Researcher: The target is the protein component of bacterial ribonuclease P: MSPAAGKPPVPGSRHTLPKSERIRRRSEFSALFESGRRIHTGSLTVILGRNPSGTRRLGLVVGRRVAKTAVRRNRMKRLLREFFRLNKHRLPASQDILIVARKDFSSMKCQDLCGELEKALAGRMKA

The starting design is a nanobody, numbered sequentially along its chain: QVQLVESGGGVVQPGRSLRLSCAASGSTSNIDIMGWYRQAPGKQRELVASIIIELDYPNYADSVKGRFTISRDNSKNTMYLQMNSLKPEDTAVYYCYAVGGAFSPFRESPAPLYWGQGTQVTVSS

Co-folded model of the target and the binder:
Amino acid sequence: MSPAAGKPPVPGSRHTLPKSERIRRRSEFSALFESGRRIHTGSLTVILGRNPSGTRRLGLVVGRRVAKTAVRRNRMKRLLREFFRLNKHRLPASQDILIVARKDFSSMKCQDLCGELEKALAGRMKA
Amino acid sequence: QVQLVESGGGVVQPGRSLRLSCAASGSTSNIDIMGWYRQAPGKQRELVASIIIELDYPNYADSVKGRFTISRDNSKNTMYLQMNSLKPEDTAVYYCYAVGGAFSPFRESPAPLYWGQGTQVTVSS
């Protein structure tokens, strides 16, 4: 993650991903959970699969079991979207990445969360 | 270890309803998916319905949409399948299954899969 305090990371929107970069269907989420390759970290699980579209797509699972308030869940989602936006070019083409929160990391520093994700994806992203 | 115990199967006439239950016990805190598969004689086991626990996202086979409803009671670690408008082609052994979220940090691991022993549903006139 860039040193994002005080700096917008990319020209244009940073709030949402375009539809082509999102895993959207319930059946796609289920398939990833059932047969995707899983890498666990201290705070989250990364689940990897392929897609037919040639794009890199992100899915997020941030539920009430890990964070009780919508404010915290939205903050967690924003951190994960920012990581994907900054790093998606480093992933193989046609890669689905589903990120499942296992702890409330809403108050974690960006660099610490990004470090966990970098370590989990070691060997699966370009330097 | 997760143990799954199904109940609620039986013999019913076409058009009637049954409700299956699946009680989960053991290390249930990290279940990602619960659901139902079925296997008719001479056929492969097929997905009937599943639910992604954290999103409350049910997913149904086309053959059961509008007739079957999957639901959960979080306080009892119990999942239900309400089967309405039953047809003879719904005759099968129904298996509860669960997909766990195993913890081996920074290692790639397959999701643990757990299966019940099955409960027979027979729909005949």

How does it sit?

Modeller: The structures and effects on binding I describe all come from computation, not measurement. The nanobody covers a target helix, R26 to S35, and the strand just beyond it, R37 to H40. Its I33, I52 and L55 gather around the target's F29 and F33, while Y97 hydrogen bonds to the target's E34. CDR3 runs along the strand, pairing backbones with R38 and H40. The binder's acidic D32, E54 and E108 form salt bridges with target arginines. This is our template until a better design replaces it.

Researcher: Is L to R at position 113, in CDR3, likely to harm binding?

Modeller: No, it is predicted to help. The leucine has no lasting contact with the target, whereas the arginine forms a salt bridge with the target's E34 and hydrogen bonds to its backbone. A long, positive side chain suits this acidic spot on a largely basic surface, which probably explains the gain. It comes even though the binder's S29 and I31 lose their backbone hydrogen bonds to the target's R65. This design becomes the template.

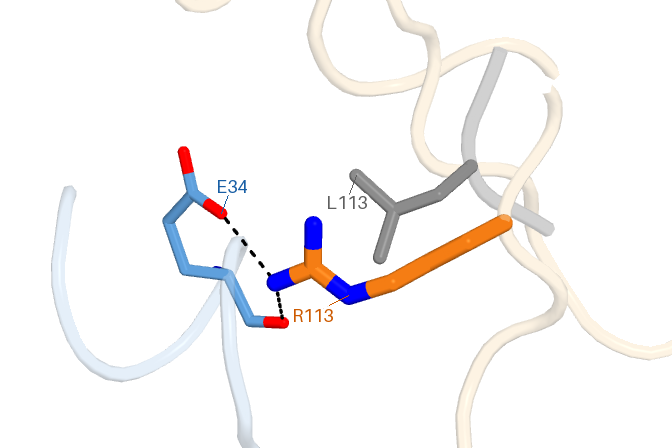
L to R at position 113 beside the target's E34, with the old side chain gray, the new one orange and target residues blue. Only one of the repeated predictions is pictured each time, with dashes for its possible hydrogen bonds; the text goes by what most predictions agree on, which may be fewer bonds.

Researcher: True or false: I to L at position 52, in CDR2, with S to D at position 109, in CDR3, would cost some binding.

Modeller: True, the model has it losing binding. I52 lies against the target's F29, S30 and F33, and leucine keeps only the two phenylalanines. D109 preserves the serine's backbone pairing with the target's R38. Leucine's different branching may fit the helix less well, but with two mutations I cannot assign the blame. The template stays.

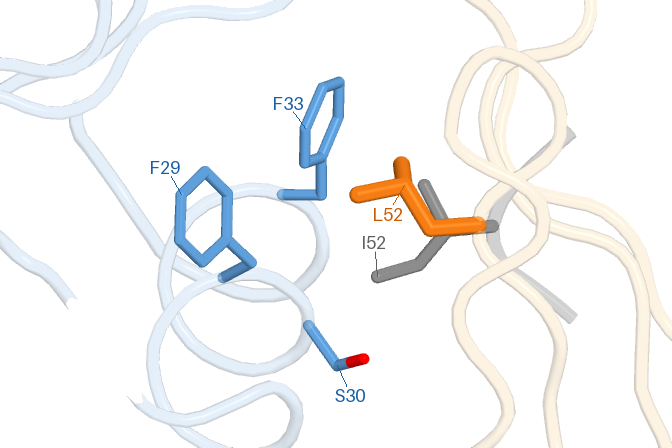
I to L at position 52, with the target's F29, S30 and F33.

Researcher: With Y to L at position 97 and R to A at position 113, both in CDR3, is binding tightened or loosened?

Modeller: Greatly loosened, by the look of the prediction. In the template both residues hold the target's E34, the tyrosine by packing and a hydrogen bond, the arginine by charge and a hydrogen bond. Neither replacement has a polar side chain, so weakening that anchor from two sides is a plausible cause. The variant has no reliable pose from which to read new contacts, and we keep the template.

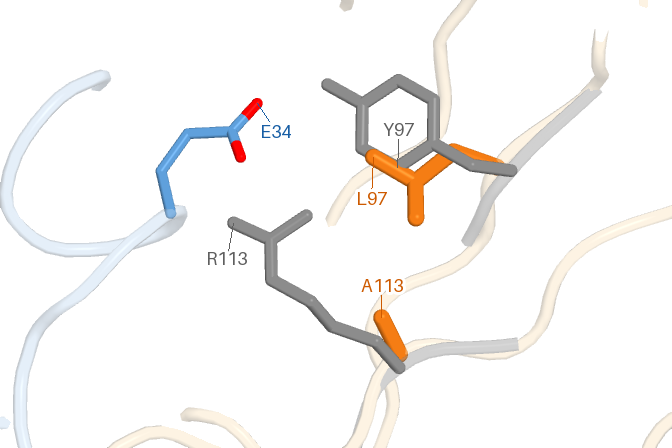
Y to L at position 97 and R to A at position 113, overlaid on the template's pose beside the target's E34.

Researcher: Take S to I at position 50 and L to G at position 55, in CDR2, plus R to W at position 113. Is that design worse at binding than the template?

Modeller: Yes, it is predicted to be far worse. The template's S50 only grazes the target's E34, L55 rests on F29 and V61, and R113 supplies the salt bridge. The mutations add bulk at the first site, strip a hydrophobic side chain from the second and remove the charge from the third. Any could matter, and the model cannot place this variant with confidence. None is kept.

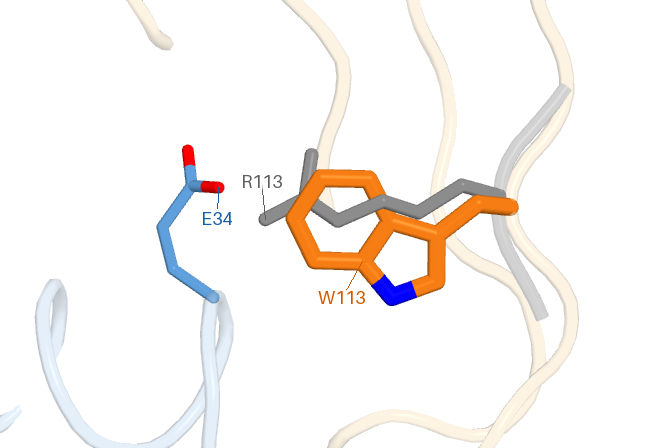
R to W at position 113, overlaid on the template's pose beside the target's E34.

Researcher: Are A to P at position 102 and A to G at position 111, both in CDR3, likely to be harmful?

Modeller: No, they are likely beneficial, going by the model. A102 hardly reaches the target's R38 and H40, while proline packs against both. Glycine gives up most of the alanine's contact with R38. The binder's framework residue Y37 also gains packing and a hydrogen bond with the target's E34. Proline may stiffen the loop while glycine lets it settle, though their contributions are not separated. Both enter the template.

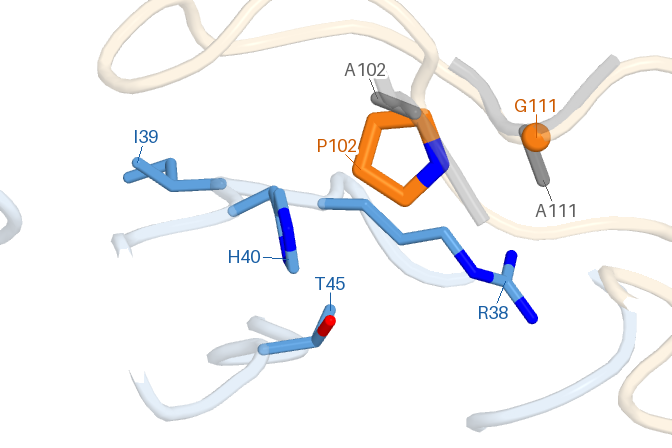
A to P at position 102 and A to G at position 111, with the target's R38, I39, H40 and T45.

Researcher: True or false: Y to W at position 57, in CDR2, with R to K at position 107 and S to E at position 109, in CDR3, would cost binding.

Modeller: False; the design is expected to gain binding. Tyrosine packs against the target's R26, and the larger tryptophan reaches F29 as well. Position 107 stays at the margin of the strand. E109 keeps the backbone pairing with R38, and its neighbour E108 adds a backbone hydrogen bond to the target's R37. Broader aromatic packing and an extra acid near arginines could both help. All three are carried forward in the new template.

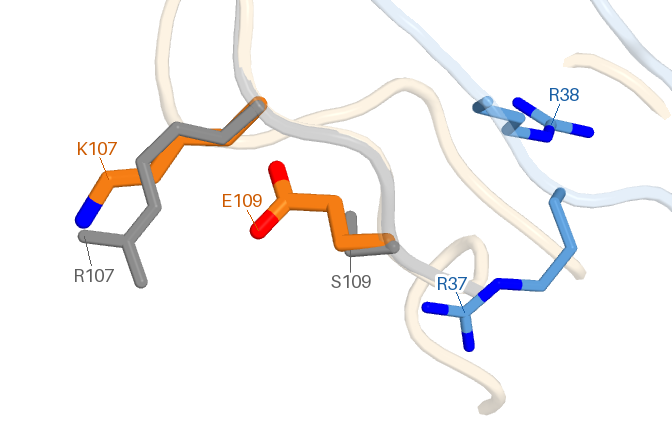
S to E at position 109 and R to K at position 107, with the target's R37 and R38.

Researcher: With S to R at position 104 and P to F at position 105, in CDR3, is binding tightened or loosened?

Modeller: Seemingly neither, in the prediction. Both original residues just brush the target's H40. Arginine does no more, and although phenylalanine packs against the histidine, that brings no evident benefit. The template is unchanged.

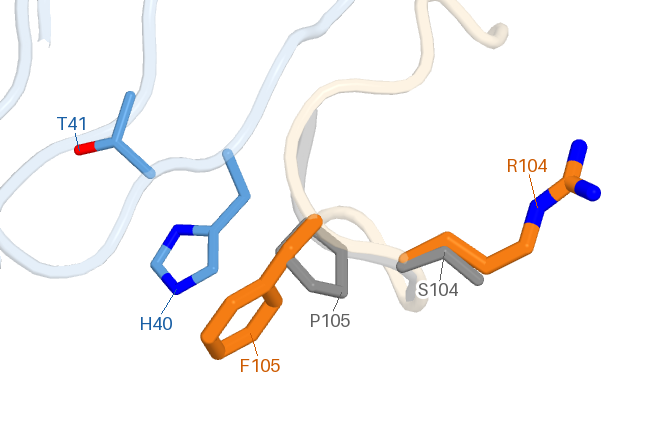
P to F at position 105 and S to R at position 104, with the target's H40 and T41.

Researcher: Is a design with N to S at position 30, in CDR1, and I to V at position 53, in CDR2, worse than the template?

Modeller: No, their predicted binding is comparable. Neither position makes a steady contact with the target before or after, so these modest changes probably have little to disturb. We stay with the template.

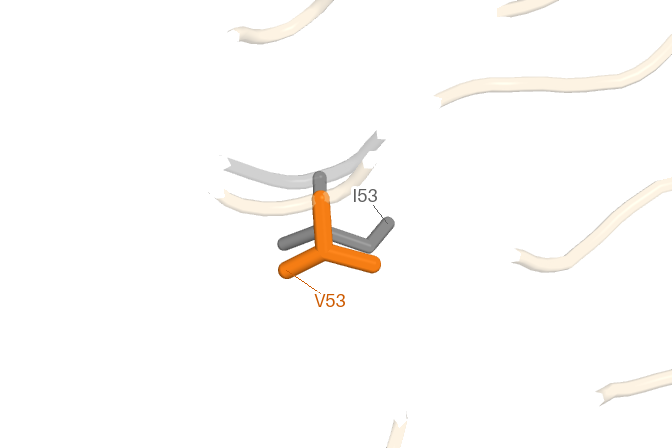
I to V at position 53, with no target residue near enough to be drawn.

Researcher: Is I to L at position 33, in CDR1, likely to be harmful when combined with I to V at position 53 and P to F at position 105?

Modeller: No, the set is predicted to be neutral. Leucine keeps the isoleucine's contact with the target's F33 and trades S30 for E34. V53 now skims R65, and F105 lies against H40 and T41. The hydrophobic cover on F33 survives, which may be what counts. These mutations are not adopted.

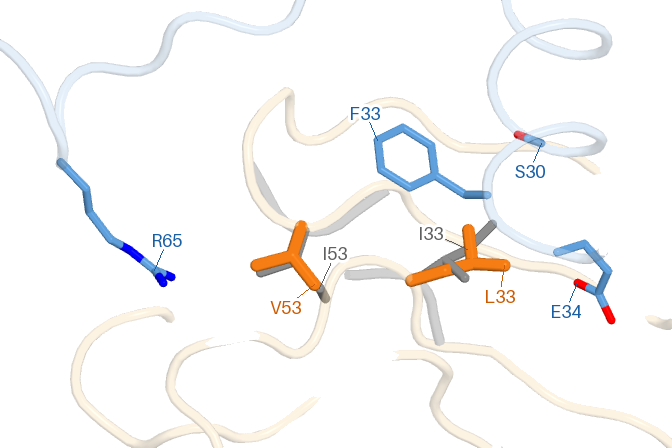
I to L at position 33 and I to V at position 53, with the target's S30, F33, E34 and R65.

Researcher: True or false: G to P at position 101, in CDR3, with P to F at position 105, would cost binding.

Modeller: False; modelled binding holds at about the same level. G101 lies just within reach of the target's R38 and R102, while proline packs against H40 and R102. F105 again meets H40. More contact here does not make a better design, so the template stands.

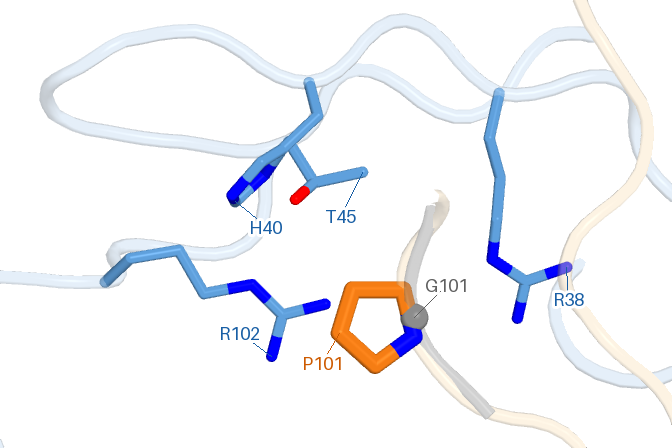
G to P at position 101, with the target's R38, H40, T45 and R102.

Researcher: With S to G at position 50, Y to N at position 97 and P to Y at position 102, is binding tightened or loosened?

Modeller: Sharply loosened, according to the prediction. The template's S50 has only slight contact with the target's S30, but Y97 holds E34 and P102 sits against R38. Asparagine may be too small to replace the ring at 97, and tyrosine may crowd the space at 102. With no trustworthy pose, both remain guesses. The template is retained.

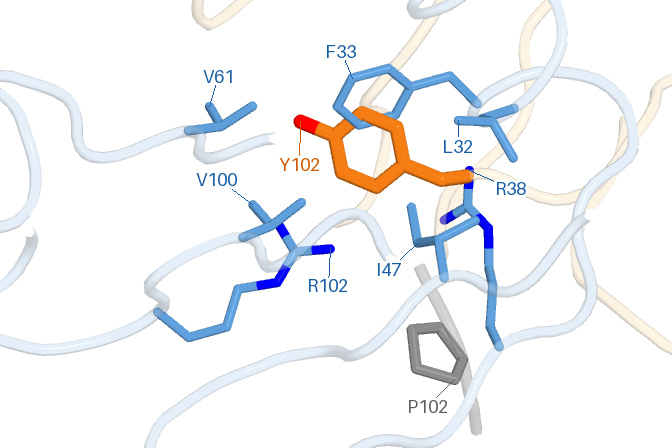
P to Y at position 102, overlaid on the template's pose near the target's F33, R38, V61 and R102.

Researcher: Is F to L at position 106, in CDR3, worse at binding than the template?

Modeller: No, the two are computed to be comparable. Phenylalanine packs against the target's T41, K119 and A120, and leucine keeps only K119. Both pair their backbone with H40, which suggests that the pairing matters more than the ring. F106 stays in the template.

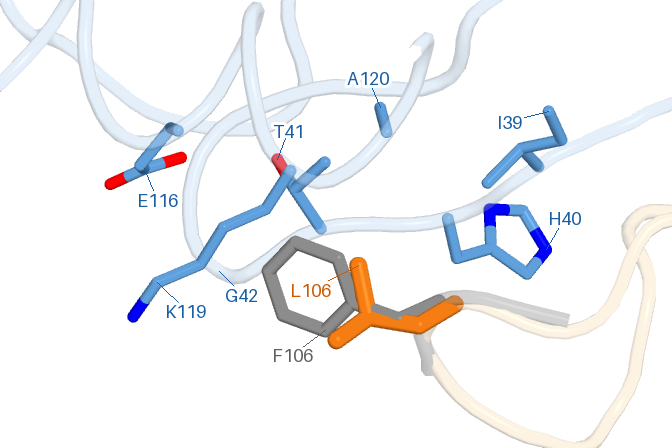
F to L at position 106, with the target's H40, T41, K119 and A120.

Researcher: Are P to M at position 102, S to L at position 104 and E to R at position 109 likely to harm binding?

Modeller: No, the expected effect is neutral. Methionine exchanges the proline's contact with the target's R38 for H40 and R102, and position 104 still only brushes H40. R109 keeps the backbone pairing with R38 despite the reversed charge. That argues against the acid at 109 being essential, since the contact runs through the main chain. The template carries on unchanged.

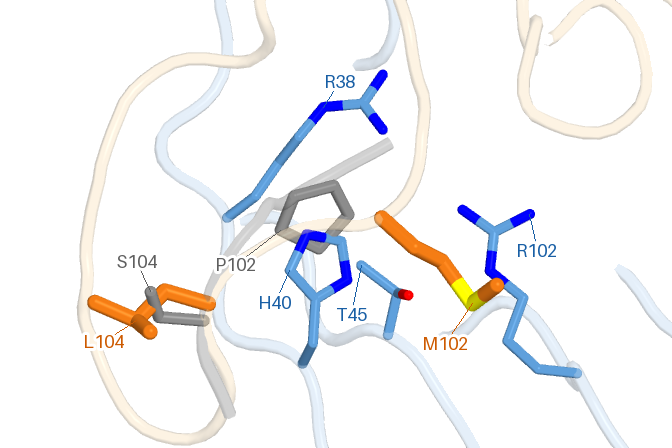
P to M at position 102 and S to L at position 104, with the target's R38, H40, T45 and R102.

Researcher: True or false: D to E at position 32, in CDR1, with Y to F at position 97 and G to A at position 111, would cost binding.

Modeller: False; predicted binding is about the same. E32 keeps the aspartate's packing on the target's F33 and its salt bridges to R38 and R102. A111 restores packing against R38. F97 loses the hydrogen bond to E34 but still lies against it, so the ring may matter more than the hydroxyl, at least with Y37 and R113 present. We keep the template.

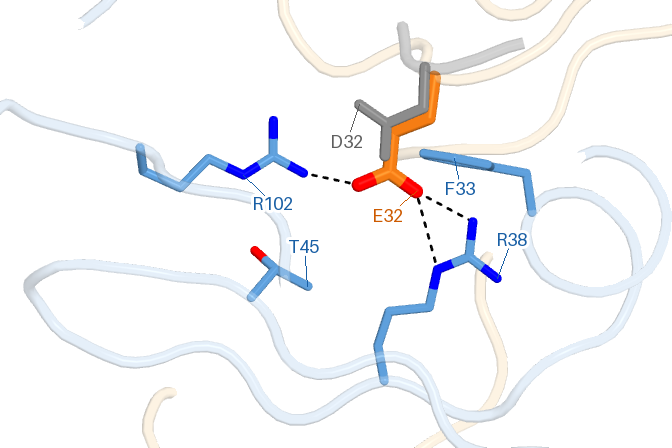
D to E at position 32, with the target's F33, R38, T45 and R102.

Researcher: With W to D at position 57 and K to Y at position 107, is binding tightened or loosened?

Modeller: Loosened a great deal, as modelled. Aspartate gains a salt bridge and a backbone hydrogen bond with the target's R26, but loses the tryptophan's contact with F29. Y107 packs against I39 and R124, where lysine barely reached the strand. Elsewhere, the binder's I33 leaves S30, L55 leaves V61, and Y37 loses its hydrogen bond to E34. The new charge pair apparently cannot make up for these losses, though either mutation could be responsible. Neither is kept.

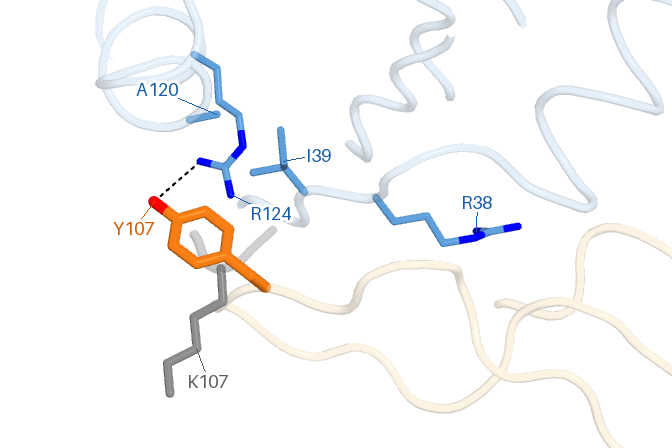
K to Y at position 107, with the target's R38, I39, A120 and R124.

Researcher: Which design is best overall?

Modeller: The template with W57, P102, K107, E109, G111 and R113. It has a confidently modelled interface and is predicted to bind far better than the start. Its sequence is: QVQLVESGGGVVQPGRSLRLSCAASGSTSNIDIMGWYRQAPGKQRELVASIIIELDWPNYADSVKGRFTISRDNSKNTMYLQMNSLKPEDTAVYYCYAVGGPFSPFKEEPGPRYWGQGTQVTVSS

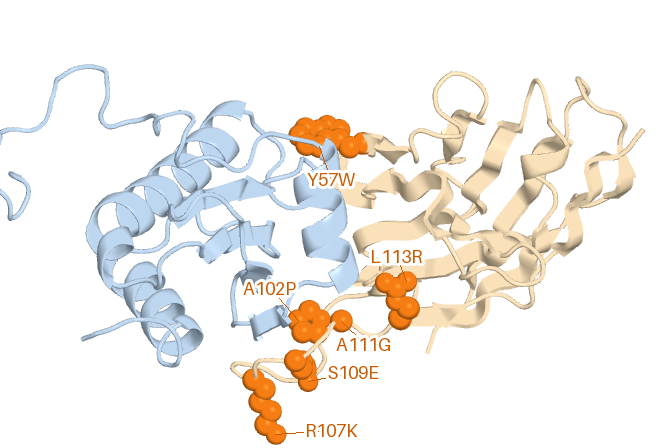
The whole final complex, with the target pale blue, the binder pale orange and side chains that differ from the start as orange spheres.

Researcher: What does this target want from a binder?

Modeller: The predictions favor surrounding the target's E34 with an arginine at binder position 113 and aromatic rings at 37 and 97. They favor hydrophobic residues at 33, 52 and 55 over the target's F29, F33 and V61, and a large aromatic at 57 against R26 and F29. The best design also meets the target's arginines with acids at 32, 54 and 108, and pairs its backbone with the strand at 106 and 109, where the side chains have some freedom. Proline or methionine is accommodated at 102, while added bulk at 101, 104 and 105 brings no predicted gain.

The changes to avoid are inferred from combined mutations. They are losing the charge at 113 or the ring at 97, and replacing the large residues at 55 or 57 with small ones, even for a new salt bridge. Leucine at 52 and tyrosine at 102 or 107 also deserve caution.